# Shaping a minibinder against MraZ, edit by edit

The surface this binder covers on MraZ runs from a set of strands, across a helix bearing arginine and lysine, to a loop that presents a glutamine. The target is a transcriptional regulator from an unclassified member of the candidate division Zixibacteria, and the binder is a 69-residue miniprotein that meets it mainly with two helices.

Target sequence: MTAFKGTYKYSVDEKGRVNIPAKFRKSTSSTTHDVFVLTRGLEGCLFVYPVEEWEKVEEKLKRLEFTQKKTRLFERHLLPNASDAVLDRQGRITIPTNLLEFARIKKEVLILGVLERIEIWDPEIYNQYLASAEKTYEEIAEELFRPEE

Starting binder sequence: SPEVESQLAYIEDEILTLDFEELKSERANYESIAAEYPELAPLVSKLLDAFDNGGDIETAKQALKDFEQ

The predicted pose of the binder on its target:
Amino acid sequence: MTAFKGTYKYSVDEKGRVNIPAKFRKSTSSTTHDVFVLTRGLEGCLFVYPVEEWEKVEEKLKRLEFTQKKTRLFERHLLPNASDAVLDRQGRITIPTNLLEFARIKKEVLILGVLERIEIWDPEIYNQYLASAEKTYEEIAEELFRPEE
Amino acid sequence: SPEVESQLAYIEDEILTLDFEELKSERANYESIAAEYPELAPLVSKLLDAFDNGGDIETAKQALKDFEQ
């Protein structure tokens, strides 16, 4: 299982290209080294999955009941805006214009390792997200790791 | 330029986070960066020299330090 961690800050160029850290690229399987899946994220970021992790997401999506309106709405937001992201010779992916607009990326991006996925954020949007949090890191940790019945 | 600064930050992060064999495996990546961004060619040239002439990660870190002075 891929377990990304760490934070990097780079700039998107005029063609929408941005580097993926070699540490992230080297932690994927050899059969999918050069290809990721780029999607709309949650809270205004982008998600970047290794192909193997995206396949697991697809399995979860196939289990949703398509007859529910919220399932179709979610799928219509996610899947038509997902794309393959192929690394170039300089270790960059290209972010399509629709995803740059969705994430409100201006120039700089934060590239976060978040376990099975990479997240790409506009730095201002990320700071606003953190600043809007109702609970502290410590409070969330207590709730998540509290013993439950 | 912001693009050159970003590519420098990327190379710096690789020098600071990879071991030397991992860094060497990215040789073609750095050659391609130097071709597109000539301002970084002096740094890349010193990295390639370290790869070919018995350098180590400390050689790469010194090249970075010298470039950024």
């Amino acid at each position: 299982m891929t377990a990304f961690k760490g934070t990097y800050k780079y700039s998107v160029d005029e063609k929408g290209r941005v580097n993926i850290p070699a540490k992230f690229r080297k932690s994927t399987s050899s059969t999918t080294h050069d290809v990721f899946v780029l999607t709309r994220g949650l809270e205004g970021c982008l998600f970047v999955y290794p192909v193997e992790e995206w396949e697991k997401v697809e399995e979860k999506l196939k289990r949703l009941e398509f007859t529910q309106k919220k399932t179709r709405l979610f799928e219509r937001h996610l899947l038509p805006n997902a794309s393959d992201a192929v690394l170039d010779r300089q270790g960059r992916i290209t972010i399509p214009t629709n995803l740059l607009e969705f994430a409100r990326i201006k120039k700089e991006v934060l590239i976060l390792g978040v376990l099975e996925r990479i997240e790409i954020w506009d730095p201002e949007i990320y700071n606003q997200y953190l600043a809007s949090a109702e609970k502290t890191y410590e409070e969330i940790a207590e709730e998540l790791f509290r013993p439950e019945e | 330029s912001p693009e050159v600064e970003s590519q420098l930050a990327y190379i710096e992060d690789e020098i600071l986070t990879l071991d030397f064999e991992e860094l060497k495996s990215e040789r073609a990546n750095y050659e391609s960066i130097a071709a597109e961004y000539p301002e970084l060619a002096p740094l890349v040239s010193k990295l390639l020299d370290a790869f070919d002439n018995g350098g180590d990660i400390e050689t790469a870190k010194q090249a970075l330090k010298d470039f950024e002075q």

All structures and effects on binding here are computed, not measured, and reflect how a structure prediction model judges the interface.

Each mutant is made from the best design so far, called the template, and compared with it. Edits carry forward only when a mutant becomes the new template.

## 1. Proline 2 to arginine

The binder's Pro2, at the start of helix 1, rests against the target's Lys107. With arginine there, the mutant is a poorer predicted binder.

Arg2 hydrogen bonds to the target backbone at Val12 and Lys106, but the binder's Glu3 loses its salt bridge, and its Ser6 and Ala9 lose packing. The new bonds seem to come at the expense of how the rest of the helix sits.

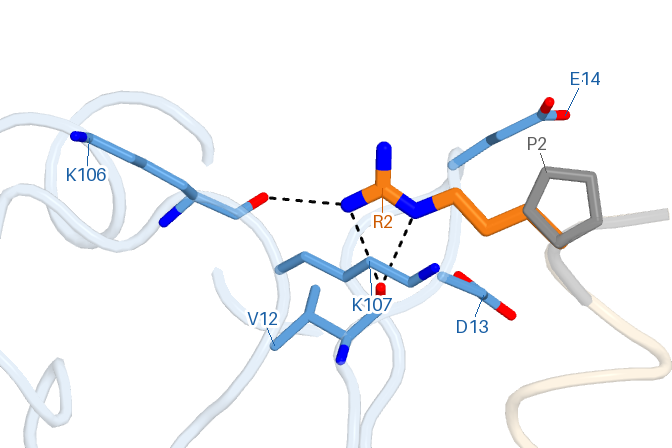
Proline 2 (gray) to arginine (orange), with target Val12, Asp13, Glu14, Lys106 and Lys107 in blue and the old binder laid onto the new pose. In every panel, a dashed line is a polar contact in that particular model; the discussion ignores those that don't recur across predictions.

## 2. Glutamate 3 to arginine

Next along helix 1, Glu3 lies against the target's Asp13 and forms a salt bridge with its Lys107. Reversing the charge gives a far poorer predicted binder.

Arg3 pairs with target Glu14 instead, while binder Pro2, Ser6 and Gln7 each lose a contact. A positive charge near Lys107 may push this end of the helix out of place.

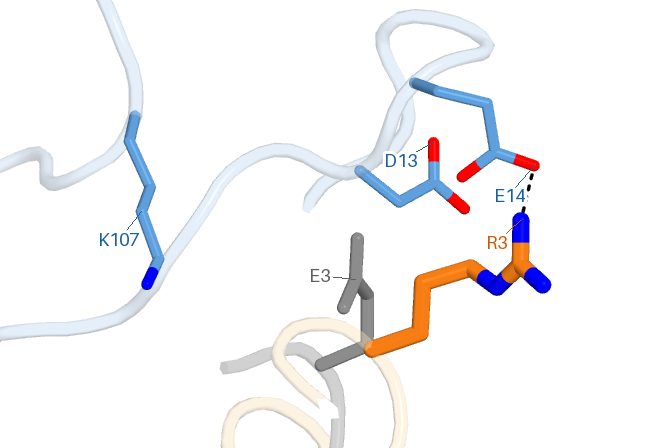
Glutamate 3 to arginine, beside target Asp13, Glu14 and Lys107.

## 3. Tyrosine 10 to tryptophan

Midway along helix 1, the binder's Tyr10 sits against the target's Tyr10 and Asn19 and hydrogen bonds to its Arg25. The tryptophan mutant is a poorer predicted binder.

Trp10 keeps both packing partners but bonds to the backbone of target Ile20 in place of Arg25. The site may prefer tyrosine's smaller ring and its hydroxyl, which can both donate and accept hydrogen bonds.

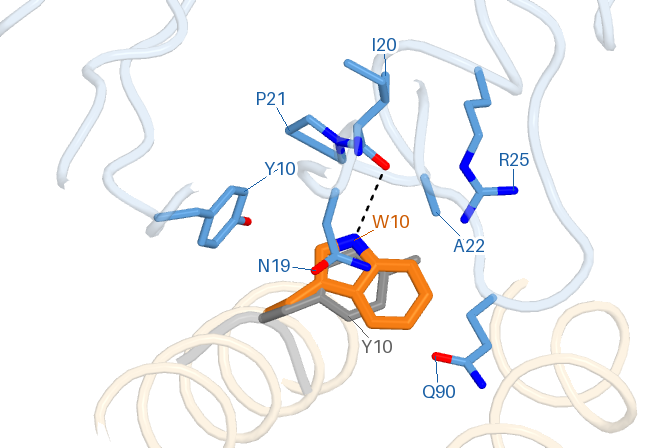
Tyrosine 10 to tryptophan, among target residues including Tyr10, Asn19, Ile20 and Arg25.

## 4. Serine 32 to glutamate

Ser32, in helix 2, touches the target's Gln90 and hydrogen bonds to it through both side chain and backbone. Predicted binding is about the same with glutamate, so the template keeps serine.

Glu32 gives up those bonds and gains a salt bridge to target Arg89, apparently an even trade.

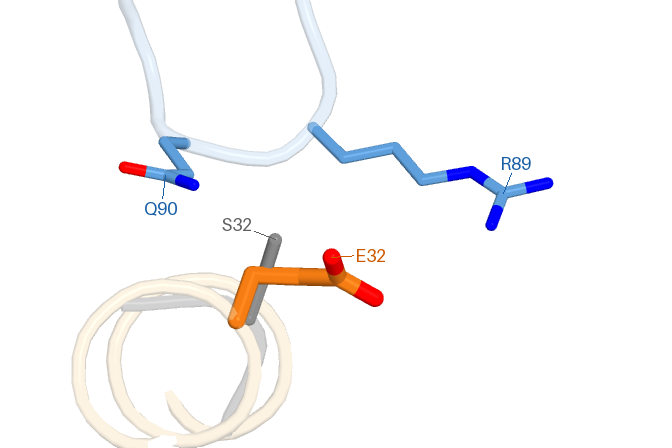
Serine 32 to glutamate, with target Arg89 and Gln90.

## 5. Glutamate 22 to arginine

Early in helix 2, Glu22 forms a salt bridge with the target's Lys23 and leans on its Lys26. This mutant is a much poorer predicted binder.

Arg22 makes only a hydrogen bond to the backbone of target Ala22, and binder Ser25 loses its bond to Lys26. The likely problem is a positive side chain facing two lysines.

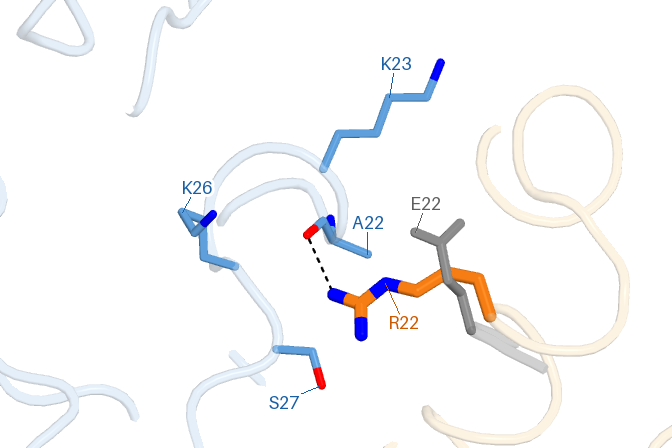
Glutamate 22 to arginine, near target Ala22, Lys23, Lys26 and Ser27.

## 6. Glutamate 26 to histidine

One turn further on, Glu26 touches the target's Ala22 and pairs with both its Arg25 and Lys26. Histidine makes a far poorer predicted binder.

The mutant cannot be placed reliably on the target, so its contacts are unknown. A mostly neutral histidine is presumably no substitute for a carboxylate between two positive charges.

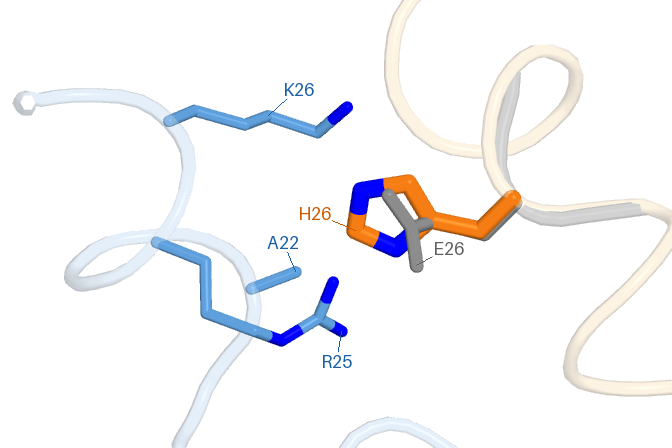
Glutamate 26 to histidine, laid onto the template's pose beside target Ala22, Arg25 and Lys26.

## 7. Asparagine 29 to lysine and glutamate 36 to aspartate

Both of these helix 2 residues contact the target's Gln90. Glu36 also forms salt bridges with target Arg17 and Arg92, while lying near the like charge of target Asp13. The double mutant is a better predicted binder and becomes the template.

Lys29 still touches Gln90, though it sits near the positive Arg25 of the target. Asp36 keeps the hydrogen bond to Gln90 and sheds both the bridges and the repulsion. Binder Tyr10 switches its hydrogen bond from Arg25 to the backbone of target Ile20, and binder Glu14 loses its bridge to Arg25. These contacts do not readily explain the gain, and this mutant alone cannot assign it to either edit.

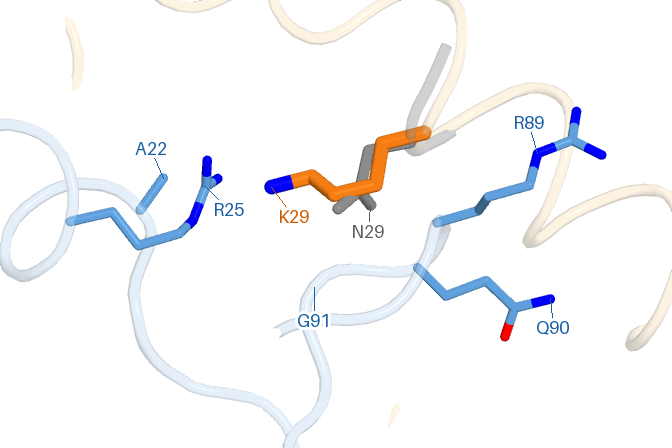
Asparagine 29 to lysine, with target Ala22, Arg25, Arg89, Gln90 and Gly91.

## 8. Leucine 18 to valine and tyrosine 37 to phenylalanine

Both positions are in binder loops. Leu18 rests on the target's Ala22, Lys23 and Lys26, while Tyr37 just grazes its Gln90 and Arg92. The result is a comparable predicted binder, and neither edit is kept.

Val18 only brushes Ala22, and Phe37 has a faint contact with Gln90. Unless the edits offset each other, neither leucine's reach nor the tyrosine hydroxyl seems to matter much.

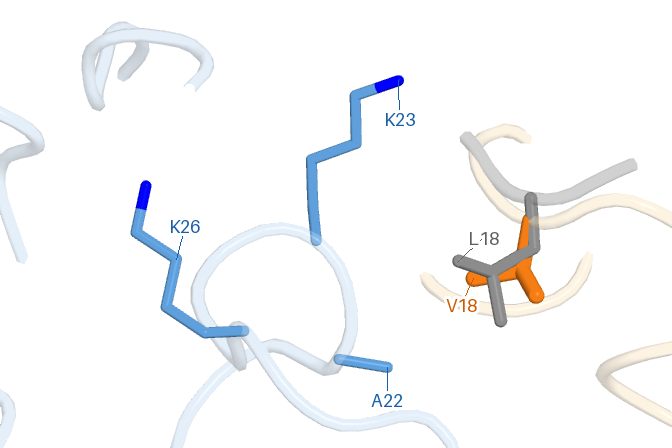
Leucine 18 to valine, facing target Ala22, Lys23 and Lys26.

## 9. Glutamine 7 to tyrosine and tyrosine 10 to phenylalanine

In helix 1, Gln7 hydrogen bonds to the target's Asn19, and binder Tyr10 to the backbone of target Ile20. Together the edits yield a far poorer predicted binder.

Tyr7 hardly reaches the target, and Phe10 keeps the ring packing but has no hydroxyl to offer. Binder Asp13 also loses its hold on target Tyr10. The missing hydrogen bonds are a plausible cause, though the two edits' shares cannot be separated.

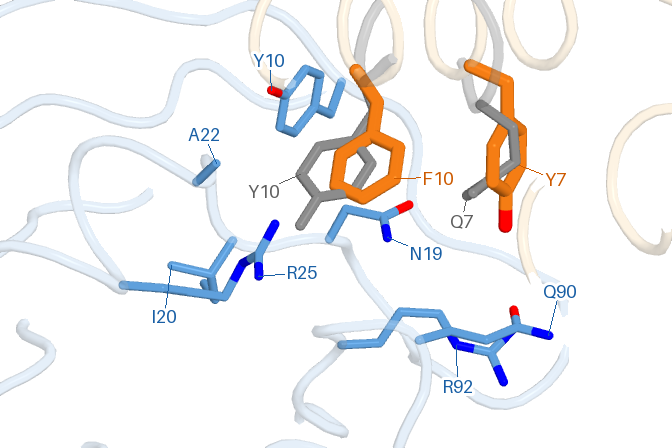
Glutamine 7 to tyrosine and tyrosine 10 to phenylalanine, with target residues including Tyr10, Asn19, Ile20 and Arg92.

## 10. Glutamate 3 to methionine

The template's Glu3 still touches target Asp13 and pairs with target Lys107. With methionine, the design is a better predicted binder and takes over as the template.

Met3 lies across the target's Ser11, Asp13 and Lys107, and binder Tyr10 and Glu14 regain their bonds to target Arg25. A flexible, neutral side chain probably suits this patch of mixed charge, where glutamate and arginine each meet a like-charged neighbor.

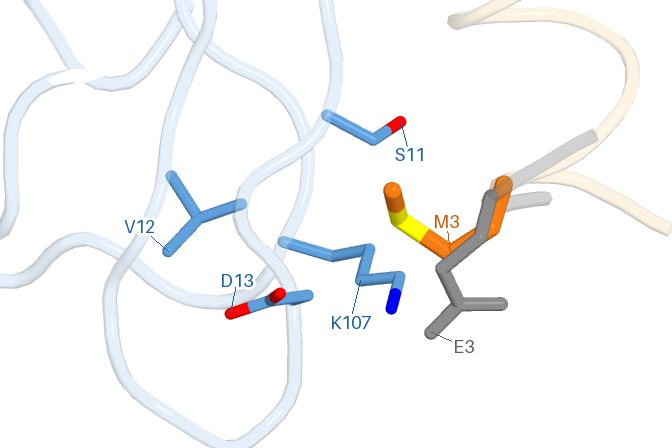
Glutamate 3 to methionine, against target Ser11, Val12, Asp13 and Lys107.

## 11. Aspartate 13 to valine

The binder's Asp13, in helix 1, touches the target's Tyr8 and hydrogen bonds to its Tyr10. Valine leaves a much poorer predicted binder.

Val13 contacts both tyrosines but cannot make the hydrogen bond, and binder Met3 slips off target Ser11 and Asp13. The lost bond and valine's low preference for helices may both contribute.

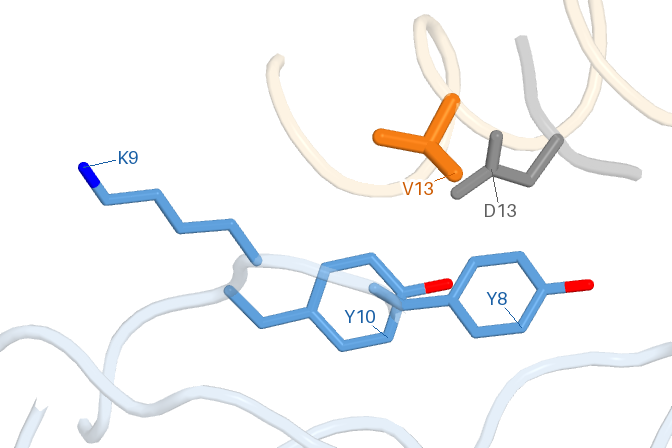
Aspartate 13 to valine, beside target Tyr8, Lys9 and Tyr10.

## 12. Glutamate 14 to lysine

The binder's Glu14, also in helix 1, forms a salt bridge with the target's Arg25. The lysine mutant is a far poorer predicted binder.

No dependable bound arrangement emerges. Since mutant 7 does well without this bridge, repulsion between lysine and Arg25 is a likelier cause than the missing bridge alone.

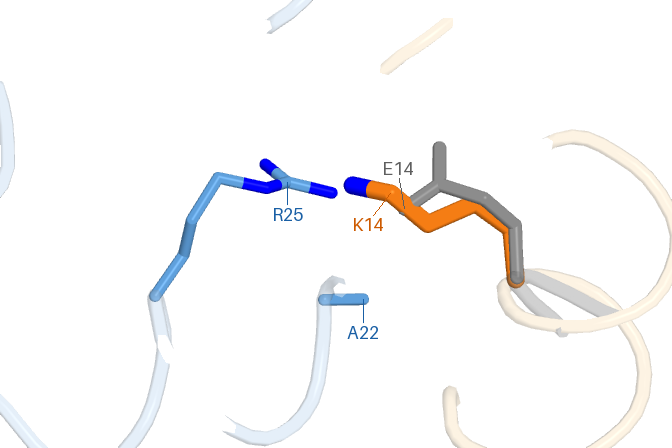
Glutamate 14 to lysine, laid onto the template's pose near target Ala22 and Arg25.

## 13. Aspartate 36 to glutamate

Binder Asp36 hydrogen bonds to the target's Gln90, and this edit restores the starting residue. Predicted binding is essentially unchanged, so aspartate stays.

Glu36 recovers its bridges to target Arg17 and Arg92 along with its closeness to target Asp13, effects that may cancel. This points to Lys29 as the likelier source of the gain in mutant 7, although the template has since acquired Met3.

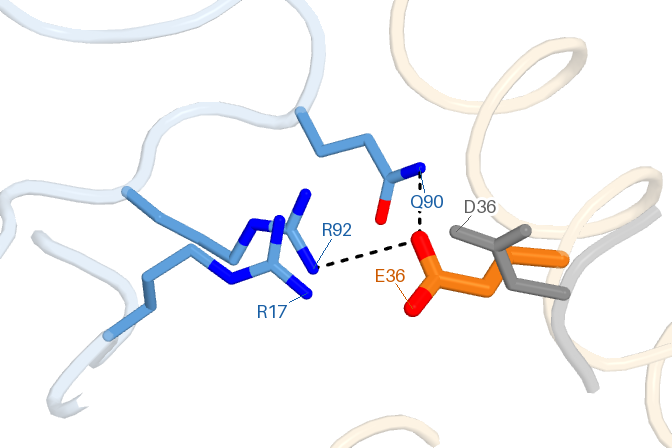
Aspartate 36 to glutamate, with target Arg17, Gln90 and Arg92.

## 14. Serine 6 to histidine and isoleucine 33 to histidine

Ser6, in helix 1, nestles against the target's Tyr10 and Ser11 and hydrogen bonds to the Ser11 backbone. Ile33, in helix 2, rests on target Gln90. The pair of histidines produces a much poorer predicted binder.

His6 touches the target's Lys9, Tyr10 and Glu108 and bonds to the Ser11 side chain instead. His33 finds no lasting partner, and binder Asp13 and Ser32 lose hydrogen bonds to target Tyr10 and Gln90, respectively. Crowding at position 6, lost packing at position 33, or both could be responsible.

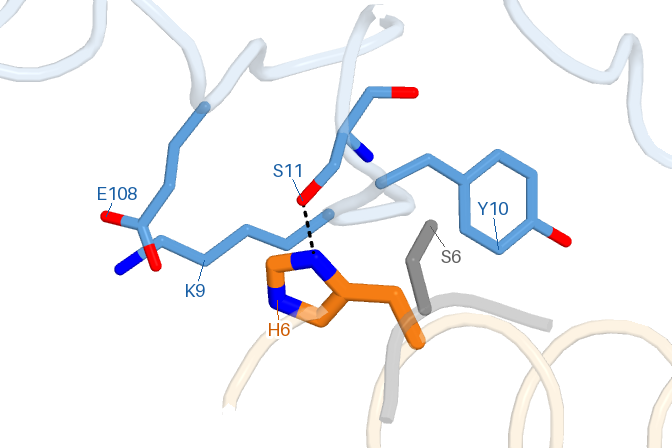
Serine 6 to histidine, among target Lys9, Tyr10, Ser11 and Glu108.

## 15. Tyrosine 37 to serine

Tyr37, in the loop after helix 2, makes only glancing contact with the target's Gln90 and Arg92. Serine gives a poorer predicted binder.

Ser37 has no consistent contact with the target, and binder Ile33 comes away from Gln90. Because phenylalanine is tolerated in mutant 8, the ring may help by supporting this part of the binder.

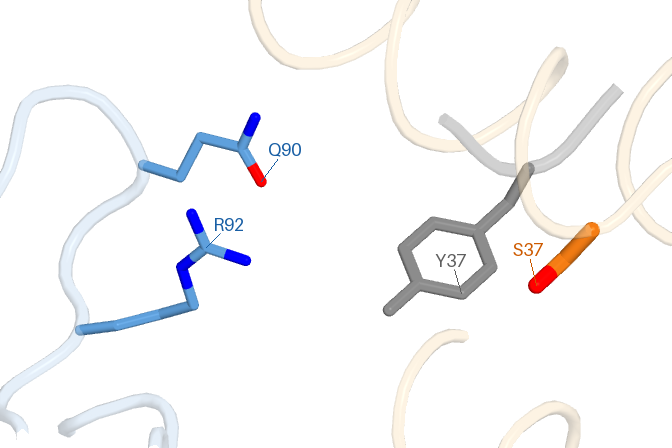
Tyrosine 37 to serine, near target Gln90 and Arg92.

## 16. Threonine 17 to tyrosine

At the end of helix 1, Thr17 touches the target's Ala22 and Lys23. The tyrosine mutant is a better predicted binder and becomes the template.

Tyr17 keeps both contacts and extends to target Lys26. Its broad ring probably covers more of the lysines' hydrocarbon stems than threonine can.

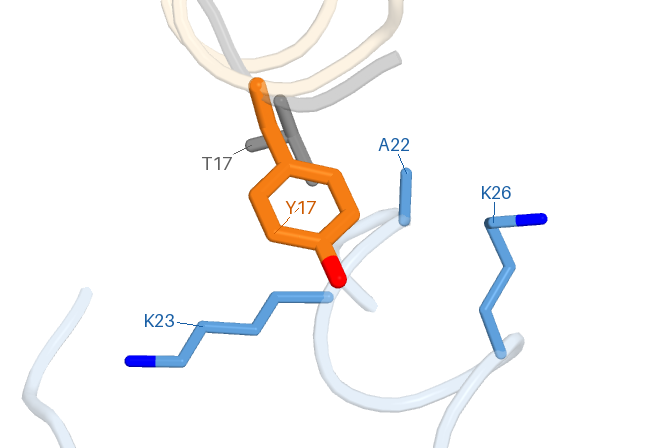
Threonine 17 to tyrosine, against target Ala22, Lys23 and Lys26.

## What MraZ wants from a binder

The best design is mutant 16, a far better predicted binder than the starting design. It carries four edits: glutamate 3 to methionine, threonine 17 to tyrosine, asparagine 29 to lysine and glutamate 36 to aspartate.

Final binder sequence: SPMVESQLAYIEDEILYLDFEELKSERAKYESIAADYPELAPLVSKLLDAFDNGGDIETAKQALKDFEQ

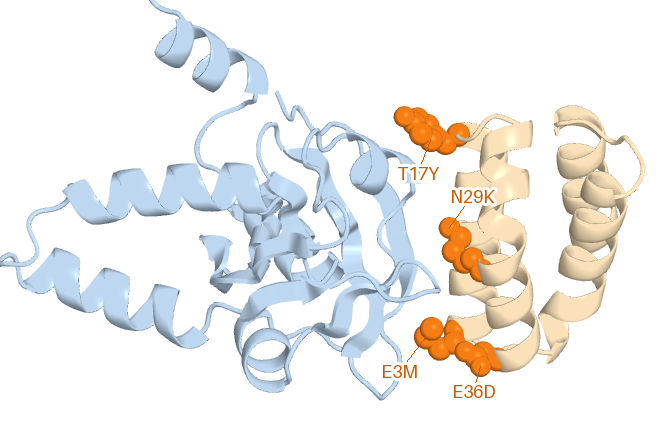
The final complex, with the target in pale blue, the binder in pale orange and the side chains that differ from the start as orange spheres.

Helix 1 carries much of this confidently modelled interface. Along the target's strands and adjoining loops, the predictions favor a neutral, flexible methionine at binder position 3, tyrosine at 10 and a hydrogen-bonding aspartate at 13. They also support keeping the small Ser6 and polar Gln7, though each is tested only in a double mutant.

Facing the target's positive helix, the predictions favor an aromatic ring at binder position 17 and glutamates at 14, 22 and 26, even though Glu26 is not among the final design's direct contacts. Around target Gln90, they favor the binder's Lys29, Ser32 and Ile33 as a group, with a ring at 37 nearby. Position 32 also accepts glutamate, and either acid serves at 36.

The predictions argue against arginine at binder positions 2 and 3, tryptophan at 10, valine at 13 and serine at 37. Their most consistent warning is against replacing the acids that face the target's Lys23, Arg25 and Lys26 with basic side chains.